# Side-chain changes in a minibinder against biotin carboxyl carrier protein

The target was the biotin carboxyl carrier protein subunit of acetyl-CoA carboxylase from Gammaproteobacteria.

Target sequence: MTYRLEVNGQVHSVSVDDLPLTTDGRHATFVIKGVRRRIAYHLDGNRLWLPGLTVTDRTQQVASRPADASSGTVQAPMDGAIVDIRVCVGESVSKGQLLLVLEAMKMEHPLKAGIDGTVKELRVVTGDQVRNRQVLLEIE

Starting minibinder: QPLLSIKEAARILKILRENGHYSEPIFYGEAKGVSDKTLKNFIKRLRKRDPEDFEEFYNFYAEALKQNNLELYERFIKAKQ

A model of the two together, with the target as the first chain:
């Protein structure tokens, strides 16, 4: 699969090989030059933060896949309950703006705008139980 | 810290997209429930679970916060003290 990753304003096309990589859900473990390493990461929508490298995934912005989390479509990242909604239909939002908060397993998970735009559709209200990958709102 | 290539970043991203991922609560900037106690407890757990890697992981989280949420970053730095 070919990824389009933005680093420092420049987009790179990268083919992904099958190399051994494991994760414990919080840290990735893989081999670099024969040495096994544990690497911290943070993935927030399209942006992946790594030690010494931050990339923005531009691959999914090309596809007509509104169900993907890489566009103006906001999906639940897991089963949970909507505990806060900070926007309404017709409101202008900025990339990175907090839209709503999902509570799962006694943790709050803020869901932020992936793009600038206007809230086109809001499919949930506070108190709703939602499922993994359920579309919650759309930004155009 | 090891230097990661863009190719390695793409591999990590592929696995996270295919298998799911867990984001640490301290990265939810303006989210409710991120208290100074939560920050201190996160640092304590990081030190206990990863004593050999603590400084590397702590600095990674601090830098990520600095770029994403300066207010929380400043609180995170104070919580280490």

Every structure and binding outcome described here was predicted by computer, and none was measured.

## Step 1: isoleucine 6 to phenylalanine

The binder's Ile6, just before helix 1, rested against target Leu5, Val7 and His12. Phenylalanine was predicted to be tolerated without benefit, so the starting design remained the current lead. The ring traded Leu5 for target Leu53 as the binder shifted, suggesting that this patch could accommodate different nonpolar shapes.

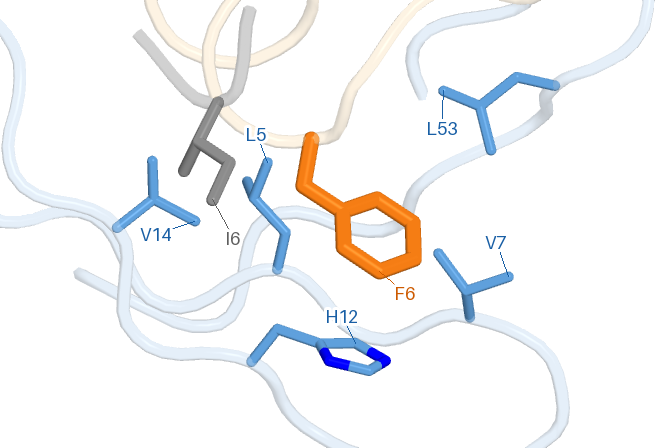
Isoleucine 6 (gray) to phenylalanine (orange), with target Leu5, Val7, His12 and Leu53 in blue. In every panel, a dashed line is a polar contact in that particular model; the text goes by what most predictions agree on, which may be fewer bonds.

## Step 2: alanine 9 to glutamine

Ala9 in helix 1 only grazed target Leu5, Leu48, Leu50, Leu53 and Val55. With glutamine the modelled interaction got weaker, and alanine stayed. The variant could not be placed reliably, possibly because a longer, polar side chain fitted poorly among those hydrophobic residues.

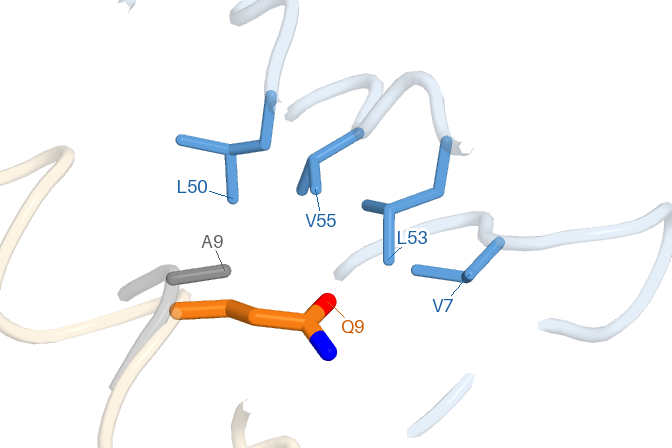
Alanine 9 to glutamine, beside target Val7, Leu50, Leu53 and Val55.

## Step 3: leucine 13 to valine

One helical turn along, Leu13 nestled against target Tyr3, Leu43, Leu48 and Asp57. The mutation was predicted to be damaging and was dropped. Valine kept the other partners but no longer reached Leu43. Its shorter reach and lower helix propensity may both have mattered.

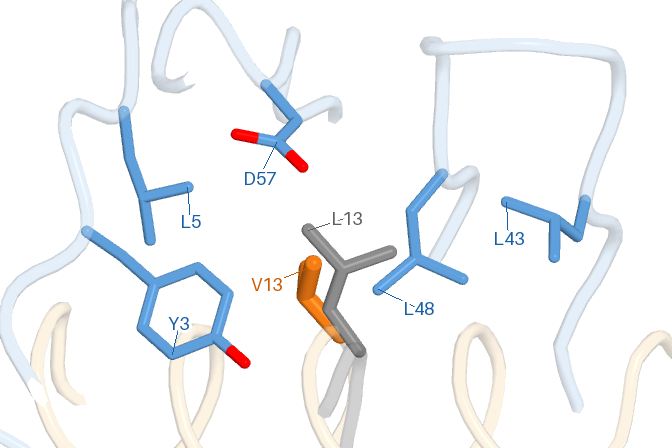
Leucine 13 to valine, among target Tyr3, Leu43, Leu48 and Asp57.

## Step 4: arginine 49 to lysine

In helix 2, Arg49 held its positive charge close to that of target Arg26. Lysine made the modelled interaction stronger, and this variant became the current lead. Lys49 had no lasting target partner, but the binder repositioned, its Glu8 gaining a salt bridge to target Arg37 while its Asp50 lost one to target Arg38. Reduced repulsion is a plausible reason: lysine is also positive, but it no longer crowded Arg26.

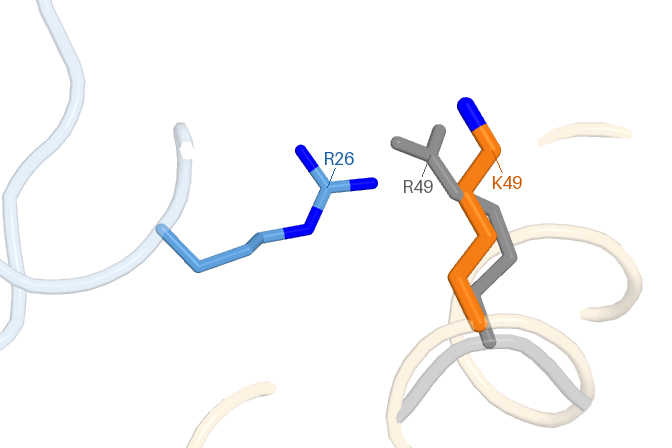
Arginine 49 to lysine, with target Arg26 and the old binder overlaid on the new pose.

## Step 5: phenylalanine 27 to tyrosine

Phe27, in the long loop after helix 1, lay against target His42 and Trp49. Adding a hydroxyl left the modelled interaction essentially unchanged, and the mutation was not kept. Tyr27 made no consistent target contact, so those particular ring contacts appeared dispensable.

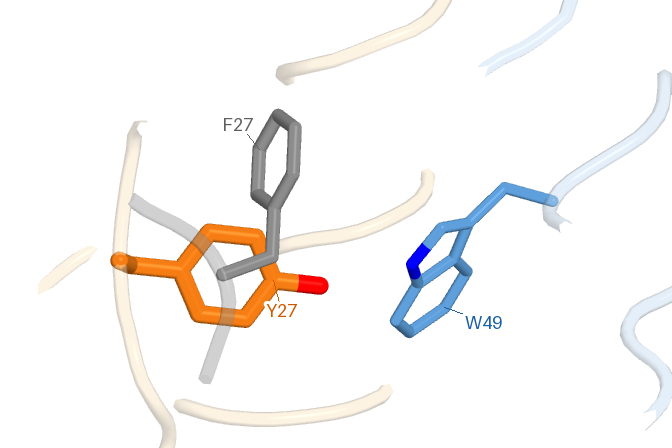
Phenylalanine 27 to tyrosine, with target Trp49 and the old binder overlaid on the new pose.

## Step 6: leucine 16 to tryptophan

Leu16, late in helix 1, leaned on target Tyr41 and Leu43. Tryptophan was predicted to be severely damaging, and leucine was retained. No dependable bound arrangement emerged. The bulky indole may have left the helix too little room to settle against the target.

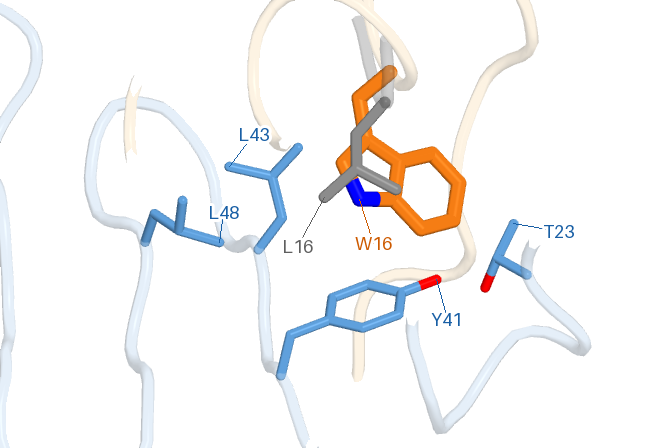
Leucine 16 to tryptophan, superimposed on the earlier pose beside target Thr23, Tyr41, Leu43 and Leu48.

## Step 7: leucine 13 to threonine, arginine 17 to phenylalanine, asparagine 68 to aspartate

In helix 1, Leu13 touched target Tyr3, Leu43 and Asp57, while Arg17 formed a salt bridge with Asp57 and hydrogen bonds to target Asn46 and the Gly45 backbone. Asn68 in helix 3 brushed target Trp49.

The modelled interaction got much weaker, and the set was discarded. There was no trustworthy pose to inspect. Losing hydrophobic bulk and arginine's polar links could explain the result, but no single mutation can be blamed.

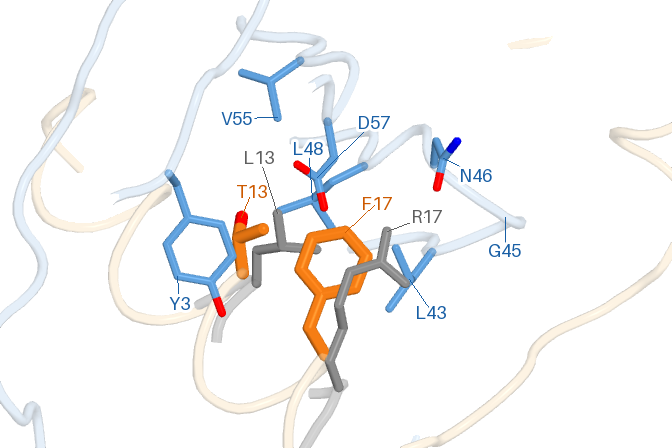
Leucine 13 to threonine and arginine 17 to phenylalanine, superimposed on the earlier pose with target Tyr3, Leu43, Gly45, Asn46 and Asp57.

## Step 8: leucine 16 to methionine

Methionine offered a flexible, unbranched alternative where Leu16 met target Tyr41 and Leu43. It weakened the modelled interaction sharply and was rejected. The binder's placement became uncertain. Since methionine is hydrophobic and close to leucine in size, this site probably depended on shape as well as volume.

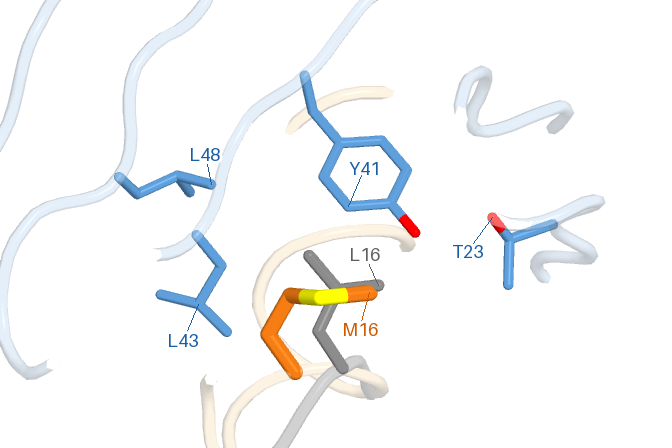
Leucine 16 to methionine, superimposed on the earlier pose near target Tyr41 and Leu43.

## Step 9: leucine 16 to isoleucine

This mutation moved the branch point of the same side chain, which contacted target Tyr41 and Leu43. It was predicted to be damaging, though less so than tryptophan or methionine, and leucine stayed. Ile16 held on to Tyr41 alone, and the binder shifted. Together, these replacements suggested a specific preference for leucine's geometry.

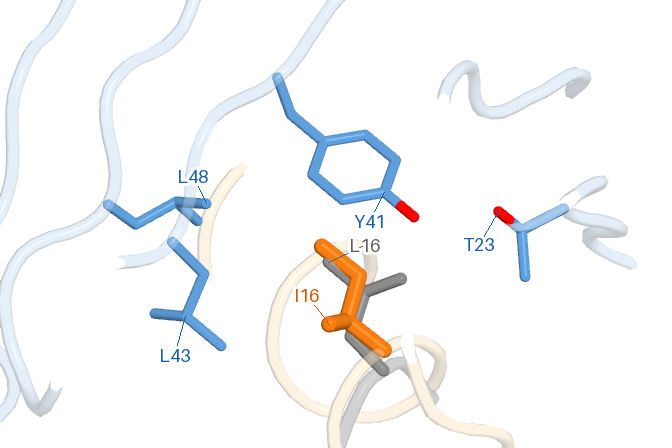
Leucine 16 to isoleucine, with target Thr23, Tyr41, Leu43 and Leu48.

## Step 10: proline 25 to phenylalanine

Pro25 in the long loop made only glancing contact with target Asp44. Phenylalanine was predicted to be advantageous and joined Lys49 in the current lead. Its backbone hydrogen-bonded to target His42, and binder Glu30 gained a salt bridge to target Arg47, although the bridge from binder Glu8 disappeared. Removing proline's constraint may have let the loop sit more comfortably.

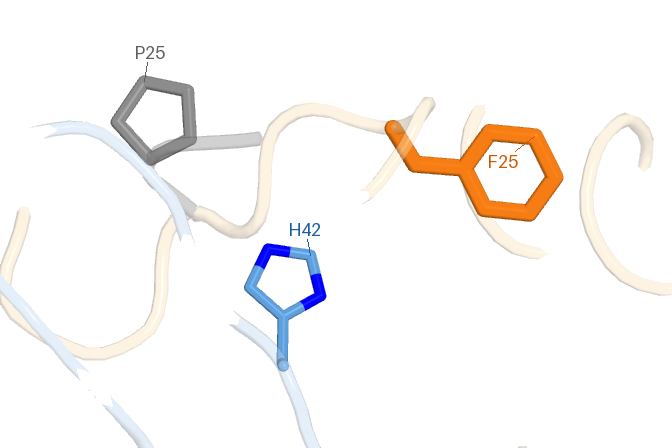
Proline 25 to phenylalanine, with target His42 and the old binder overlaid on the new pose.

## Step 11: phenylalanine 27 to asparagine

The binder's Phe27 still lay against target His42 and Trp49. With asparagine there, the modelled interaction became far weaker, so phenylalanine remained. Asn27 found no stable partner, the binder moved, and its Glu30 lost the bridge to target Arg47. Tyrosine had given up the direct contacts harmlessly, so an aromatic ring may matter mainly for supporting the loop's shape.

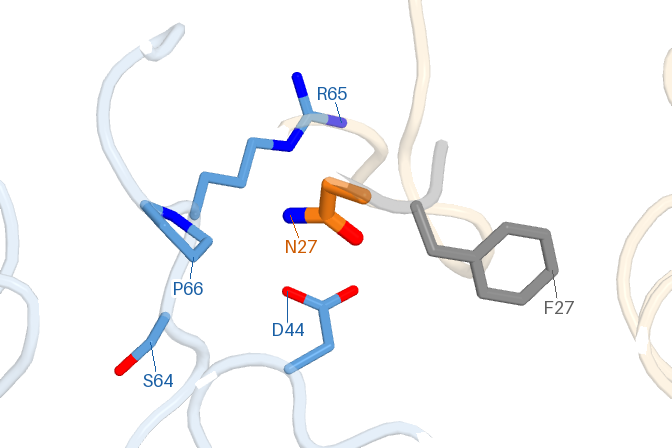
Phenylalanine 27 to asparagine, with target Asp44, Ser64, Arg65 and Pro66 and the old binder overlaid on the new pose.

## Step 12: glutamate 56 to phenylalanine

Glu56 in helix 3 touched and hydrogen-bonded to target His27. The replacement was predicted to be damaging and was not adopted. In a shifted pose, Phe56 reached target Ala40, Tyr41, Trp49, Leu50 and Pro51, while binder Phe60 lost Ala40. The new ring apparently competed for a patch that Phe60 already covered, at the cost of a hydrogen bond.

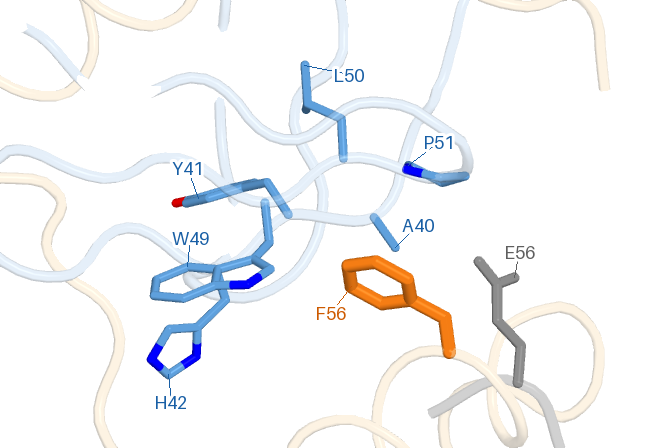
Glutamate 56 to phenylalanine, with target Ala40, Tyr41, Trp49, Leu50 and Pro51 and the old binder overlaid on the new pose.

## Step 13: isoleucine 12 to asparagine, phenylalanine 27 to tryptophan, phenylalanine 57 to valine

Ile12 in helix 1 contacted target Leu21 and Phe30, the loop's Phe27 met target His42 and Trp49, and Phe57 in helix 3 covered target Arg26, His27 and Ala40. Together the mutations greatly weakened the modelled interaction, and none was kept.

Asn12 now set a polar amide against the same hydrophobic partners. Trp27 retained His42 and made a backbone hydrogen bond to target Arg86, while Val57 scarcely reached His27. Poorly satisfied polarity and lost packing were likely costs, but their contributions could not be separated.

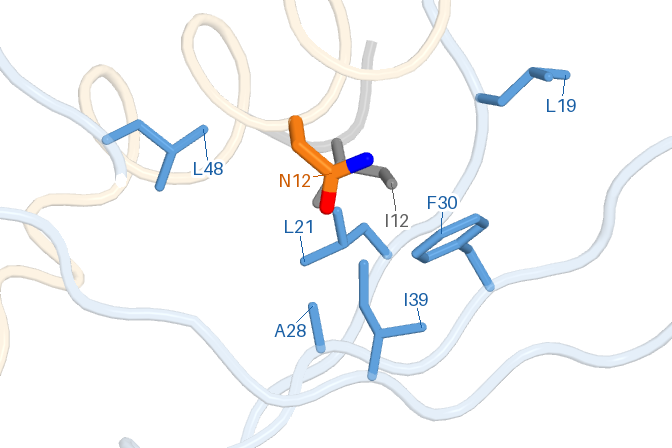
Isoleucine 12 to asparagine, among target Leu19, Leu21, Phe30 and Leu48.

## Step 14: isoleucine 26 to threonine

The loop residue Ile26 sat against target Glu108 and Pro110. Threonine was predicted to be tolerated, leaving the current lead in place. It only skimmed Pro110, which suggested that hydrophobic bulk here contributed little.

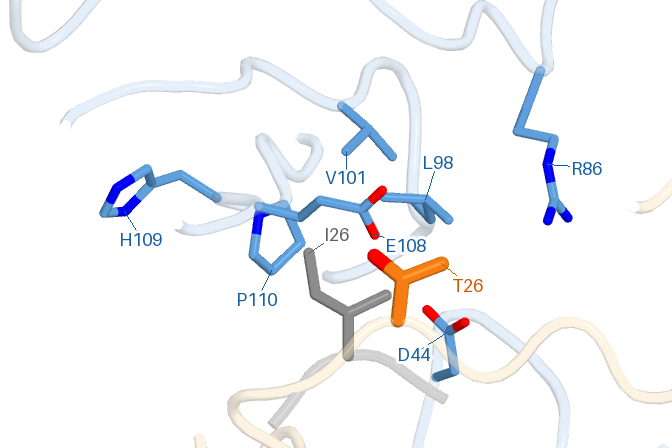
Isoleucine 26 to threonine, near target Val101, Glu108 and Pro110.

## Step 15: isoleucine 15 to serine, histidine 21 to alanine, glutamate 24 to serine

Ile15 in helix 1 touched target Leu19 and Leu21. In the following loop, His21 met target Thr23, and Glu24 grazed target Met107. The modelled interaction got stronger, and all three mutations entered the current lead.

Ser15 hydrogen-bonded to the Leu19 backbone while still touching Leu21, the Ala21 backbone bonded to target Tyr41, and Ser24 brushed target Glu108. Smaller side chains may have made room for these hydrogen bonds, though the gain belongs to the set as a whole.

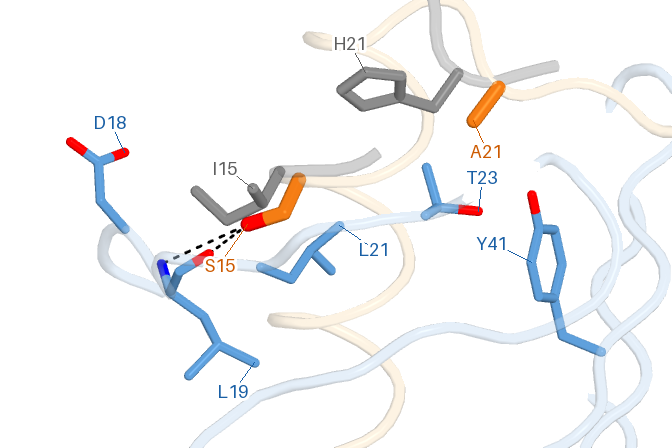
Isoleucine 15 to serine and histidine 21 to alanine, with target Leu19, Leu21, Thr23 and Tyr41.

## Step 16: isoleucine 26 to proline

In the updated binder, Ile26 rested on target Val101. Proline was predicted to be highly damaging and was set aside. It had no persistent target contact, and as the pose changed, binder Ala21 lost its bond to target Tyr41 and binder Phe27 left target Trp49. Given the earlier tolerance of threonine, a restricted backbone was a likelier cause than lost bulk.

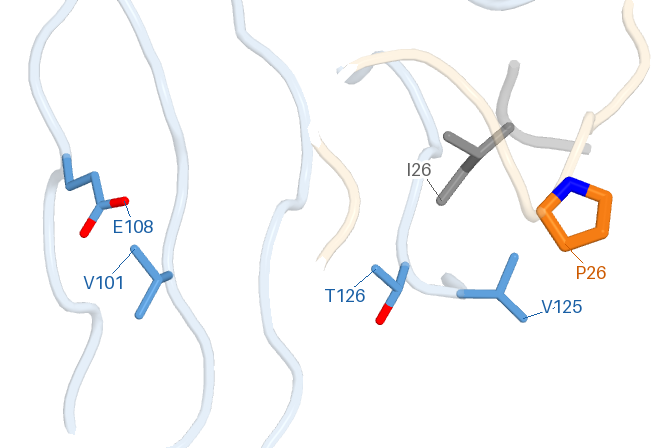
Isoleucine 26 to proline, with target Val101, Glu108, Val125 and Thr126.

## Step 17: phenylalanine 25 to isoleucine

By now the loop's Phe25 leaned against target Arg26. The modelled interaction held steady with isoleucine, and the current lead did not change. Ile25 only lightly touched target His42, and binder Tyr61 lost its hydrogen bond to Arg26. An aromatic ring therefore seemed optional here.

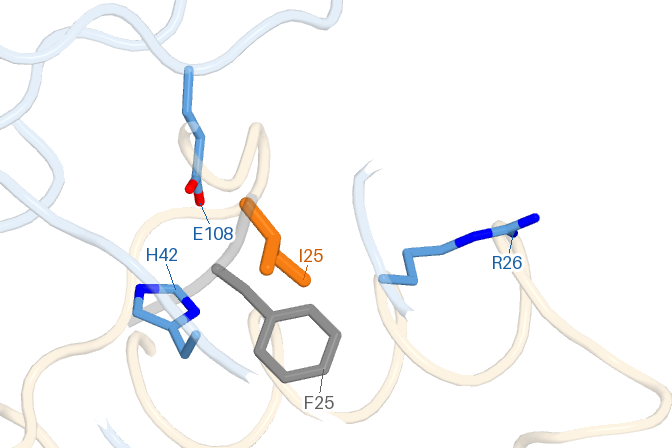
Phenylalanine 25 to isoleucine, near target Arg26, His42 and Glu108.

## Step 18: phenylalanine 25 to glutamine

A polar amide next replaced the same ring beside target Arg26. The modelled interaction got much weaker, so Phe25 stayed. Like isoleucine, glutamine merely brushed target His42, but binder Ala21 also lost its bond to target Tyr41, and binder Tyr22 left target Leu43 and Gly45. Direct contacts did not explain the difference; a hydrophobic side chain may help organize the loop.

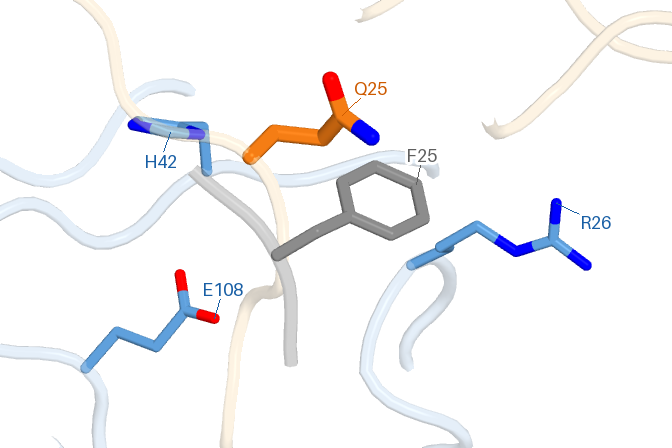
Phenylalanine 25 to glutamine, near target Arg26, His42 and Glu108.

## Step 19: isoleucine 6 to proline

Ahead of helix 1, Ile6 now contacted target Val7 and His12. Proline was predicted to be tolerated but was not carried forward. It kept only His12, while binder Ala10 picked up target Leu5. As with phenylalanine, the position seemed forgiving, and proline often fits at the start of a helix.

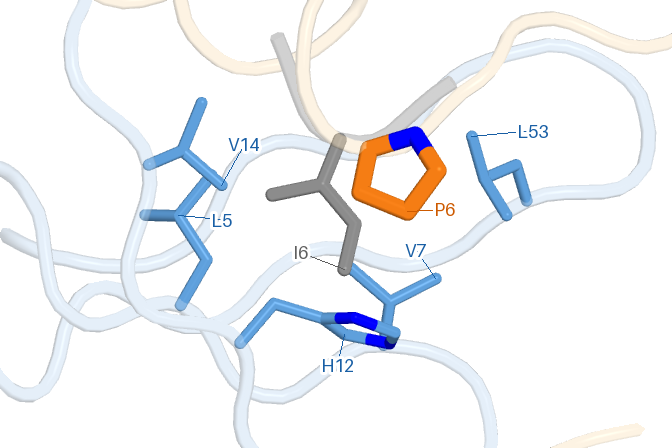
Isoleucine 6 to proline, beside target Leu5, Val7 and His12.

## The resulting design

The best design overall came from step 15, with a far stronger modelled interaction than the start. It carried isoleucine 15 to serine, histidine 21 to alanine, glutamate 24 to serine, proline 25 to phenylalanine and arginine 49 to lysine.

Final sequence: QPLLSIKEAARILKSLRENGAYSSFIFYGEAKGVSDKTLKNFIKRLRKKDPEDFEEFYNFYAEALKQNNLELYERFIKAKQ

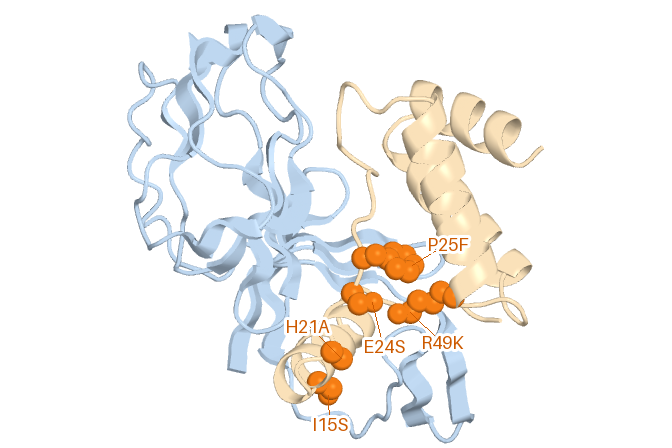
The final complex, with the target pale blue, the binder pale orange and side chains that differ from the start as orange spheres.

## What this target wants from a binder

The predictions favor a helix with a closely fitted hydrophobic face against the target's strands. Binder Ile12 covered target Phe30 and Leu50, binder Leu13 met target Tyr3 and Leu48, and binder Leu16 met target Leu21, Thr23 and Tyr41. Leucine was preferred at 13 and especially at 16, and alanine over glutamine at 9. Around this face, binder Arg11, Lys14 and Arg17 paired with target Asp17, Asp18 and Asp57, respectively. Small residues at 15, 21 and 24 were favored as a group.

In the binder's long loop, the models favor a hydrophobic residue other than proline at 25 and an aromatic one at 27. On helix 3, Phe57 and Phe60 covered the area around target Ala40, with binder Glu56 supplying a hydrogen bond to target His27. Binder position 6 accepted varied nonpolar shapes, and lysine suited 49 better than arginine.

The predictions argue against polar amides at 9, 25 or 27, proline at 26, reshaping Leu16, and an extra ring at 56, where added contacts came with a weaker modelled interaction.